# Fitting a minibinder to an anti-sigma factor antagonist

How does a small helical protein grip a surface where charged side chains, exposed backbone and nonpolar patches lie side by side? Covering the nonpolar parts is favorable, but any polar group that loses its water needs a new partner. That is the problem posed by this site on an anti-sigma factor antagonist from Pseudonocardiaceae. Every structure and outcome here comes from computation, not from measurement.

Target sequence: MRPGRVGTRGGVKPVEVVWADGYTVHVAVAGELNLATGDVVLRKLSSLVDRGYVHLVIDASKVSFCDSSGLGALLRARARASAVAGDLTIRSASPQLRRVLEIAGIQKLLLS

Starting binder, 79 residues: SVVEEELEQLMRNYEGFRKLRLWAEQNPEHARVFEESQRAAINADTDEEAARVFLEEVERRNPEFYRKLVEEIRRLLRQ

Structure prediction before any mutation:
């Protein structure tokens, strides 16, 4: 392990690309999804869409908490992908996230 | 560097980078290098890091394509 890189040891990334092929990217989202981390997630997903990965497939199985700001970030990322004829789908959702999506009435919009 | 900043400018919107990618796809070897270099940069923390890693990987993989890529980045920015 090389200790010199700031950010890699001191924090868990809320969003990380697992793999990519063609126009599709598989992204893991983890931890709490709130105002601060939601902004990080939205920026990363938007950048991926801008670079041509218009089909965003999200593994959110390790999301431990999600509030309205976090949910908004996912919806805005989906809107960005949709604007260029792409999409965002959540392949796996933690029980906590699934409950939030169901309470908000948008599980059919995001869950595949 | 200047080229890194220029690429960052293209990366700020879908149309700029899409045109660059489509241009690279006109040649299968250039397309492979572009895609592999894009993957190498995919988990960068910032757009600055993404641009730097991408350009370093293109240059390492195919120096002739790198020079053409720099010219195309600049051409697209002049539009």
């Amino acid at each position: 392990m090389r200790p010199g890189r700031v950010g890699t040891r001191g924090g868990v990334k809320p969003v990380e690309v697992v793999w990519a092929d063609g126009y599709t990217v598989h992204v893991a989202v983890a931890g709490e999804l709130n105002l601060a981390t939601g902004d990080v997630v939205l920026r990363k997903l938007s950048s991926l869409v801008d670079r041509g990965y218009v089909h965003l497939v999200i593994d959110a199985s390790k999301v431990s908490f999600c509030d309205s700001s976090g949910l908004g970030a996912l919806l805005r990322a989906r809107a960005r992908a949709s604007a260029v004829a792409g999409d965002l789908t959540i392949r796996s959702a933690s029980p906590q996230l699934r409950r939030v999506l169901e309470i908000a009435g948008i599980q059919k919009l995001l869950l595949s | 560097s200047v080229v890194e900043e220029e690429l960052e400018q293209l990366m700020r919107n879908y149309e700029g980078f899409r045109k660059l990618r489509l241009w690279a796809e006109q040649n299968p070897e250039h397309a492979r290098v572009f895609e592999e270099s894009q993957r190498a940069a995919i988990n960068a923390d910032t757009d600055e890091e993404a641009a730097r890693v991408f350009l370093e990987e293109v240059e390492r993989r195919n120096p002739e394509f790198y020079r053409k890529l720099v010219e195309e980045i600049r051409r697209l920015l002049r539009q």

At the start, the binder's M11 and F17 rest against target R51, whose backbone forms a hydrogen bond with binder Q38. Binder Y14 covers target D50, G52, V54 and V84, while binder I42 lies against target V17, L48 and Y53.

Each mutant is compared with the parent, the best design so far. Below, residues belong to the binder unless marked as the target's.

## 1. F17Q

Q: What does F17Q, in helix 2, do?

A: The mutant is less likely to bind, by the model. F17 lies against target R51, and an aromatic face suits arginine's long side chain. Polar glutamine may be a poor substitute, but the mutant cannot be placed reliably, so its contacts are unknown.

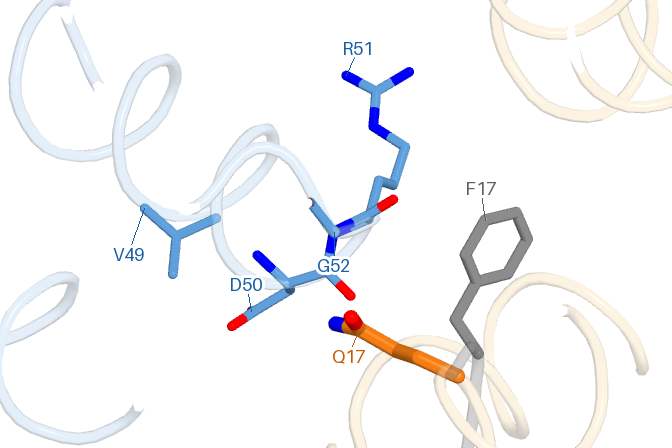
F17Q overlaid on the parent's pose, with the old side chain gray, the new one orange, and target V49, D50, R51 and G52 blue. Each close-up shows one of several predicted models, with close polar atoms joined by dashes; the text counts only contacts that most of the models share.

## 2. D45Q

Q: How does D45Q, in the loop after helix 3, fare?

A: The model rates binding less likely. D45 forms a salt bridge with target K13, whereas neutral glutamine finds no lasting partner. Losing the charge pair probably explains the decline.

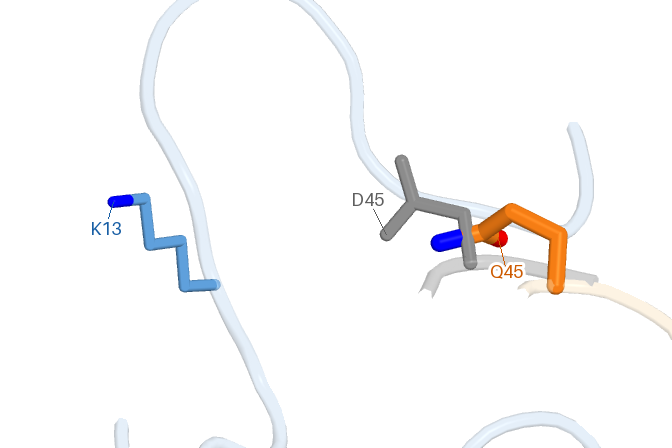
D45Q with target K13.

## 3. V53I

Q: What follows from V53I in helix 4?

A: Binding becomes more likely, by the model, and this mutant becomes the parent. Neither side chain holds a contact with the target, so the interface offers no explanation. The extra carbon might alter packing within the binder.

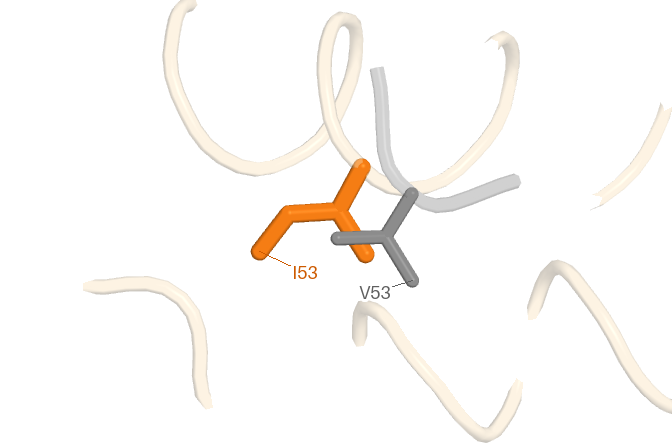
V53I, with no target residue near enough to draw.

## 4. E8L

Q: Does E8L, in helix 1, help or hurt?

A: It makes predicted binding less likely. Neither residue engages the target steadily. Elsewhere, A41 and A50 gain contacts with target R51 while N43 stops resting on target V17, so exchanging a charge for a nonpolar group may act indirectly.

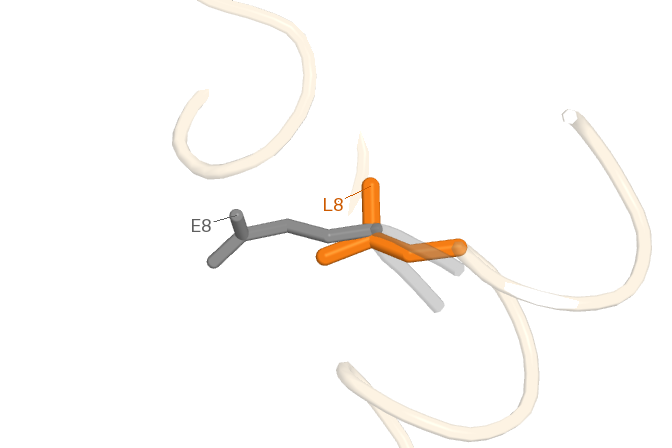
E8L, with no target residue in drawing range.

## 5. Q38N

Q: What happens when Q38N shortens an amide side chain in helix 3?

A: The mutant is far more likely to bind, by the model, and is the new parent. Asparagine keeps the hydrogen bond to the backbone of target R51 but gives up packing against target Y53. The backbone of A41 gains a hydrogen bond to target R51, E35 no longer sits near the like-charged target D21, and R21 loses its bond to target G22. The shorter amide plausibly lets helix 3 settle more favorably.

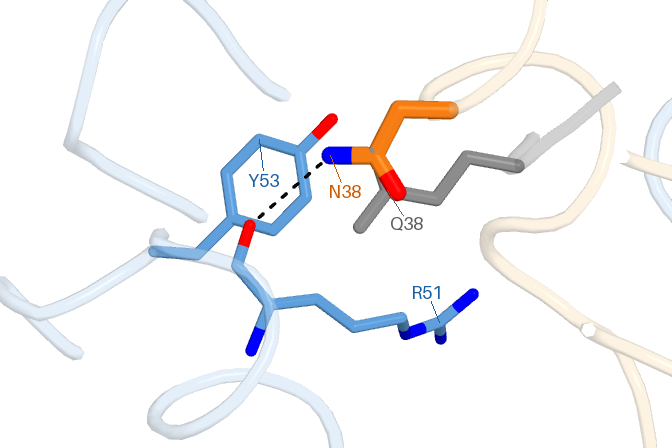
Q38N with target R51 and Y53.

## 6. A40M

Q: How does A40M, in helix 3, compare with the parent?

A: By the model, it is much less likely to bind. Neither residue has a steady target partner, though R21 now meets target Y23 and N43 loses its packing against target V17. Methionine's bulk may disturb the neighboring loop.

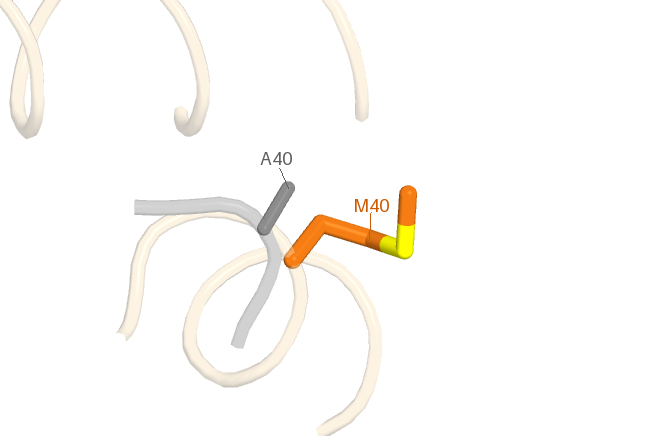
A40M, with no target residue close enough to show.

## 7. Y14P

Q: What is the effect of Y14P in helix 2?

A: Predicted binding is less likely. Tyrosine spans target D50, V54 and V84, while proline reaches only the last. R21 and E25 gain contacts around target G22 and Y23, but N43 lets go of target V17. Both the smaller surface and proline's tendency to distort helices could contribute.

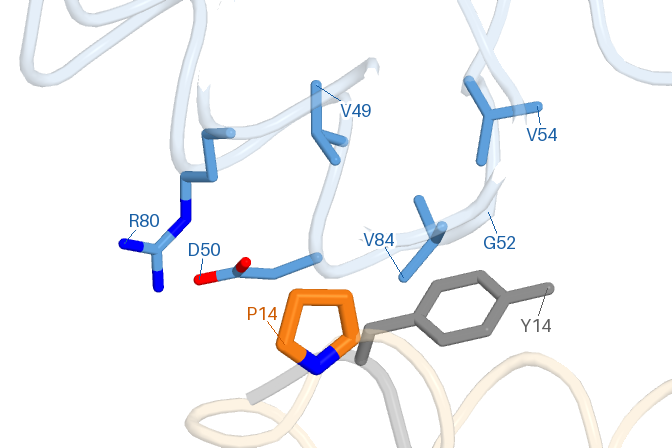
Y14P with target V49, D50, G52, V54, R80 and V84.

## 8. R12T

Q: Does R12T, in helix 1, matter?

A: The modelled chance of binding is about the same, and the parent stays. R12 makes a backbone hydrogen bond to target R80, whereas threonine only grazes target D50 and R80. That bond appears dispensable.

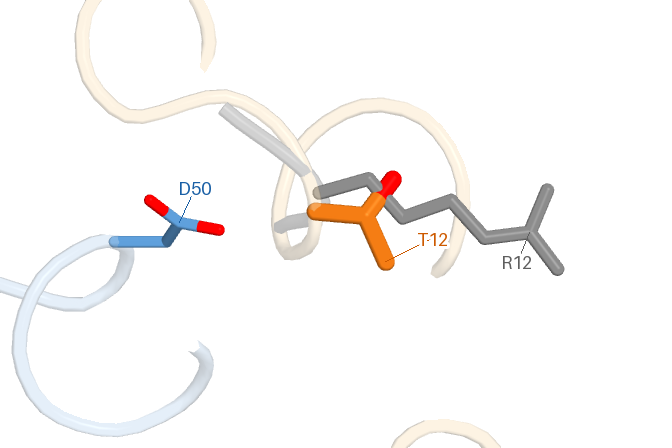
R12T with target D50.

## 9. A50L

Q: What comes of A50L in helix 4?

A: The model finds this mutant far less likely to bind. Alanine just brushes target R51. Leucine presses against it, and D47 loses its hydrogen bond to target S47. The larger side chain may wedge helix 4 away from the surface.

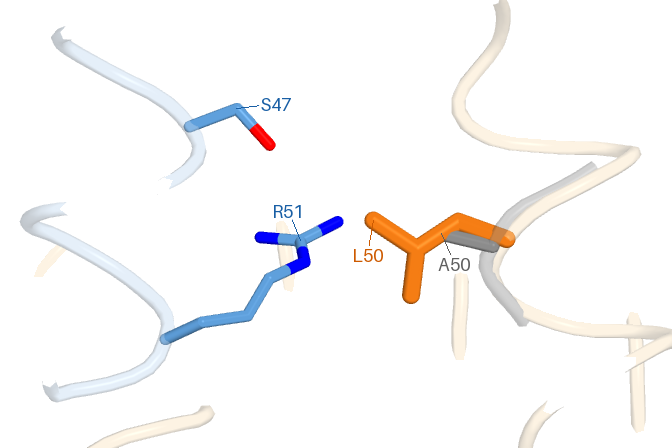
A50L with target S47 and R51.

## 10. A44Q

Q: How does the loop change A44Q fare?

A: Binding is much less likely, by the model. The backbone hydrogen bond to target K44 survives, R21 gains contacts with target G22 and Y23, and N38 bonds to target Y53. These contacts do not explain the drop, though the loop may accommodate a long polar side chain poorly.

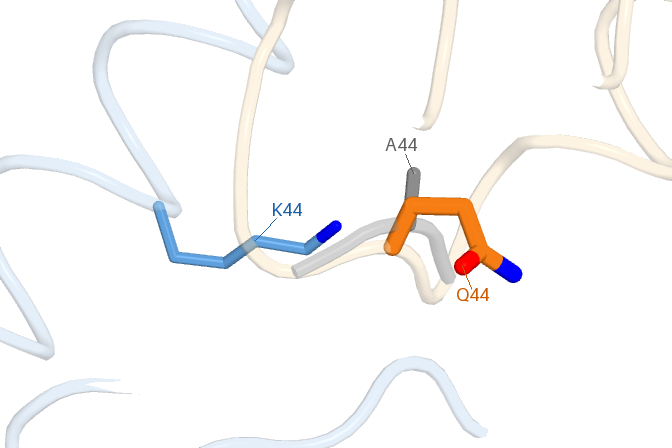
A44Q with target K44.

## 11. A44S

Q: And A44S, at the same position?

A: This mutant is also less likely to bind in the model, though the loss is smaller. The backbone bond to target K44 again persists. R21 meets target Y23, and E35 bonds to the backbone of target G22 but approaches the negative target D21. Both substitutions suggest that small, nonpolar alanine suits this loop.

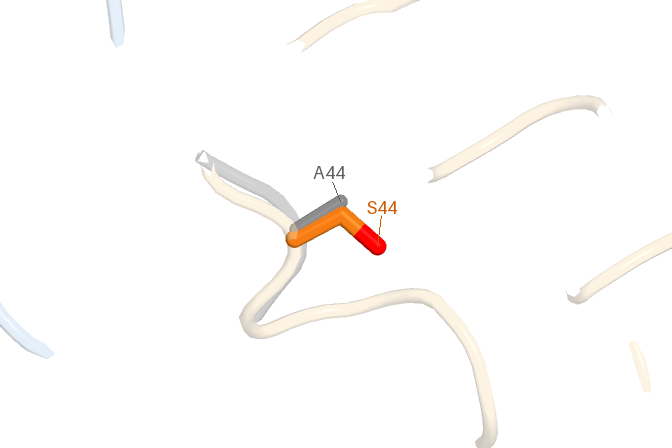
A44S, with no target residue near enough to draw.

## 12. L7A

Q: What does L7A do in helix 1?

A: It makes binding more likely, by the model, and is carried forward in the new parent. Neither leucine nor alanine stays in touch with the target, so any benefit is presumably indirect, perhaps through how the helices fit together.

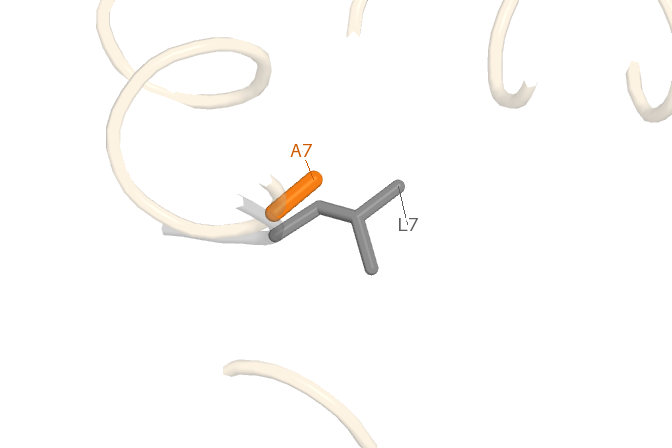
L7A, with no target residue in drawing range.

## 13. R21E

Q: What happens when R21E reverses a charge in helix 2?

A: The mutant is about as likely to bind as the parent, by the model, and is not kept. A hydrogen bond to the backbone of target R51 gives way to packing against target Y23. Y14 and F17 pick up target G52 and A50 meets target R51, while M11 leaves target R51 and N43 leaves target V17. Gains and losses may cancel.

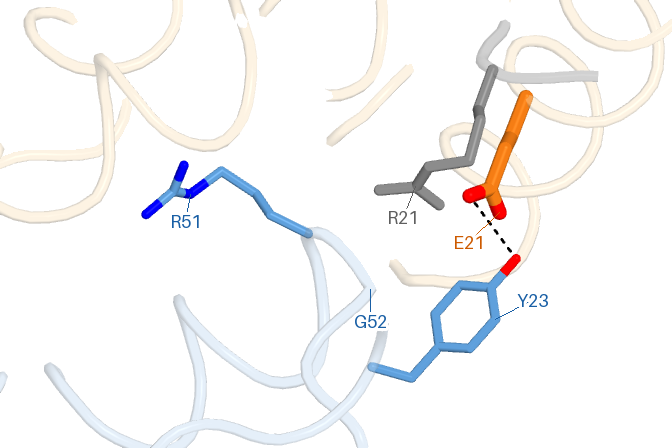
R21E with target Y23, R51 and G52.

## 14. N38W

Q: How does N38W, in helix 3, turn out?

A: Predicted binding is far less likely. Asparagine bonds to the backbone of target R51, but the tryptophan mutant yields no trustworthy arrangement on the target. Together with Q38N, this suggests that the position favors a short polar side chain.

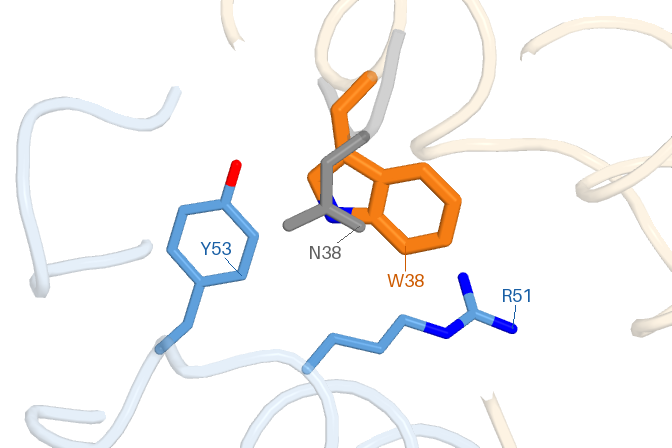
N38W with target R51 and Y53.

## 15. A41D

Q: What is the result of A41D in helix 3?

A: The model makes this mutant much less likely to bind. Alanine's backbone hydrogen bond to target R51 is replaced by a salt bridge to the same residue. Opposite charges attract, but that may not repay the cost of crowding the site and stripping water from aspartate.

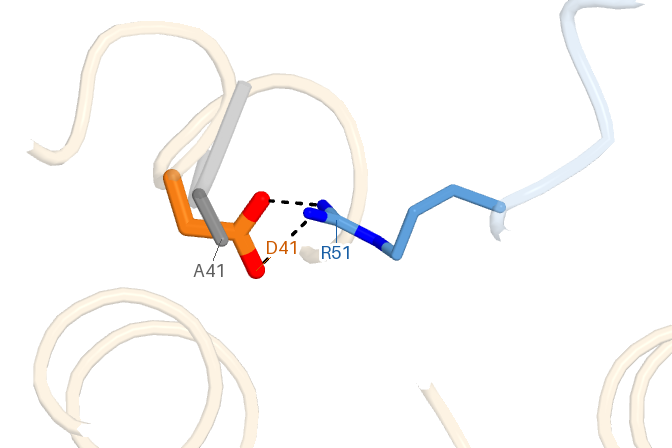
A41D with target R51.

## 16. F17I

Q: Does F17I, in helix 2, help or hurt?

A: It leaves binding far less likely, by the model. Isoleucine still touches target R51 and R21 gains target Y23, but N43 loses target V17 and E35 nears the like charge of target D21. Since glutamine also fares poorly here, the flat aromatic ring seems to matter beyond being nonpolar.

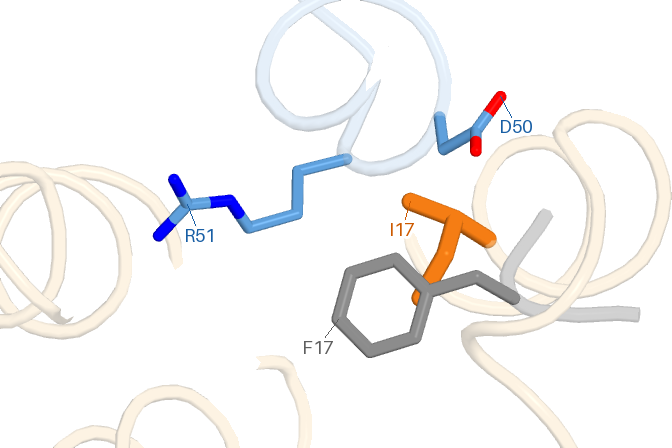
F17I with target D50 and R51.

## 17. I53V

Q: What happens when I53V restores the original residue in helix 4?

A: The predicted likelihood of binding hardly moves, so the parent keeps I53. Neither residue has a lasting target contact. Isoleucine's earlier advantage may depend on the surrounding sequence, which now includes N38 and A7.

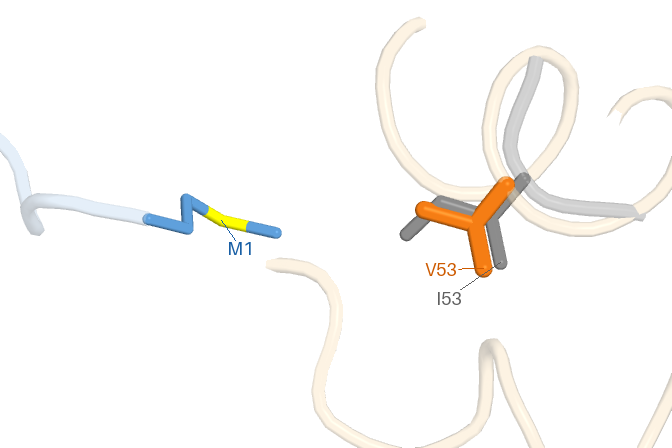
I53V with target M1.

## 18. M11W

Q: How does M11W, in helix 1, compare with the parent?

A: By the model, it is far less likely to bind. Methionine lies against target R51, while tryptophan only skims target D50 and R51. Y14 and F17 gain target G52 and R21 gains target Y23, but N43 loses its hold on target V17. A rigid, bulky ring probably cannot follow the surface as flexible methionine does.

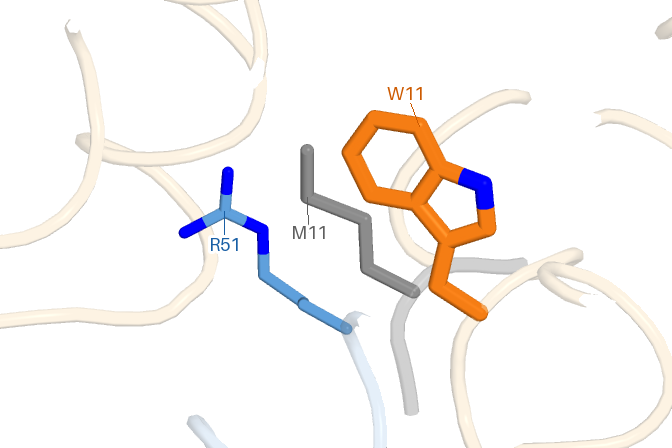
M11W with target R51.

## What this target wants

The best design is mutant 12, which carries L7A, Q38N and V53I. By the model, it is far more likely to bind than the start, and its interface is predicted with confidence.

Final sequence: SVVEEEAEQLMRNYEGFRKLRLWAEQNPEHARVFEESNRAAINADTDEEAARIFLEEVERRNPEFYRKLVEEIRRLLRQ

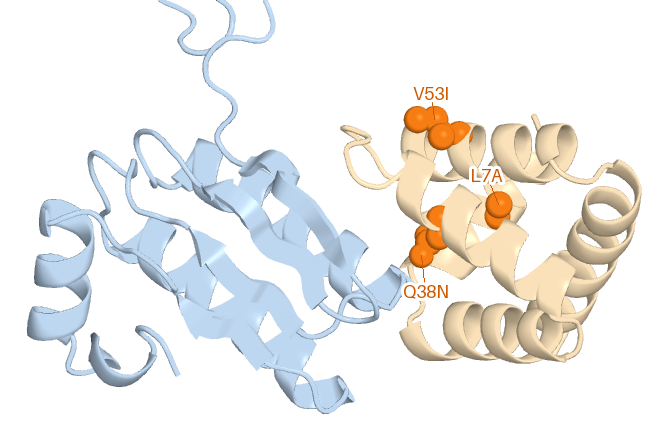
The final complex, with the target pale blue, the binder pale orange and the side chains that differ from the start as orange spheres.

The predictions favor a close fit around target R51: flexible methionine at 11, an aromatic ring at 17, a short amide at 38, and alanine at 41 and 50. Beside this cluster, they favor tyrosine at 14 to cover target D50, V54 and V84.

A second grip comes from the loop. I42 covers target V17 and Y53, N43 holds target V17, and the backbones of I42 and A44 bond to target K44. On either side, R39 bonds to the backbone of target A20 and D47 to target S47. Aspartate is preferred to glutamine at 45, although its starting salt bridge is absent from the final interface.

Positions 12 and 21 tolerate the changes tried. The predictions disfavor added bulk at 11, 38, 40 and 50, polar replacements for alanine at 41 and 44, proline at 14 and leucine at 8. Here, a new contact or salt bridge often seems worth less than the fit it disturbs.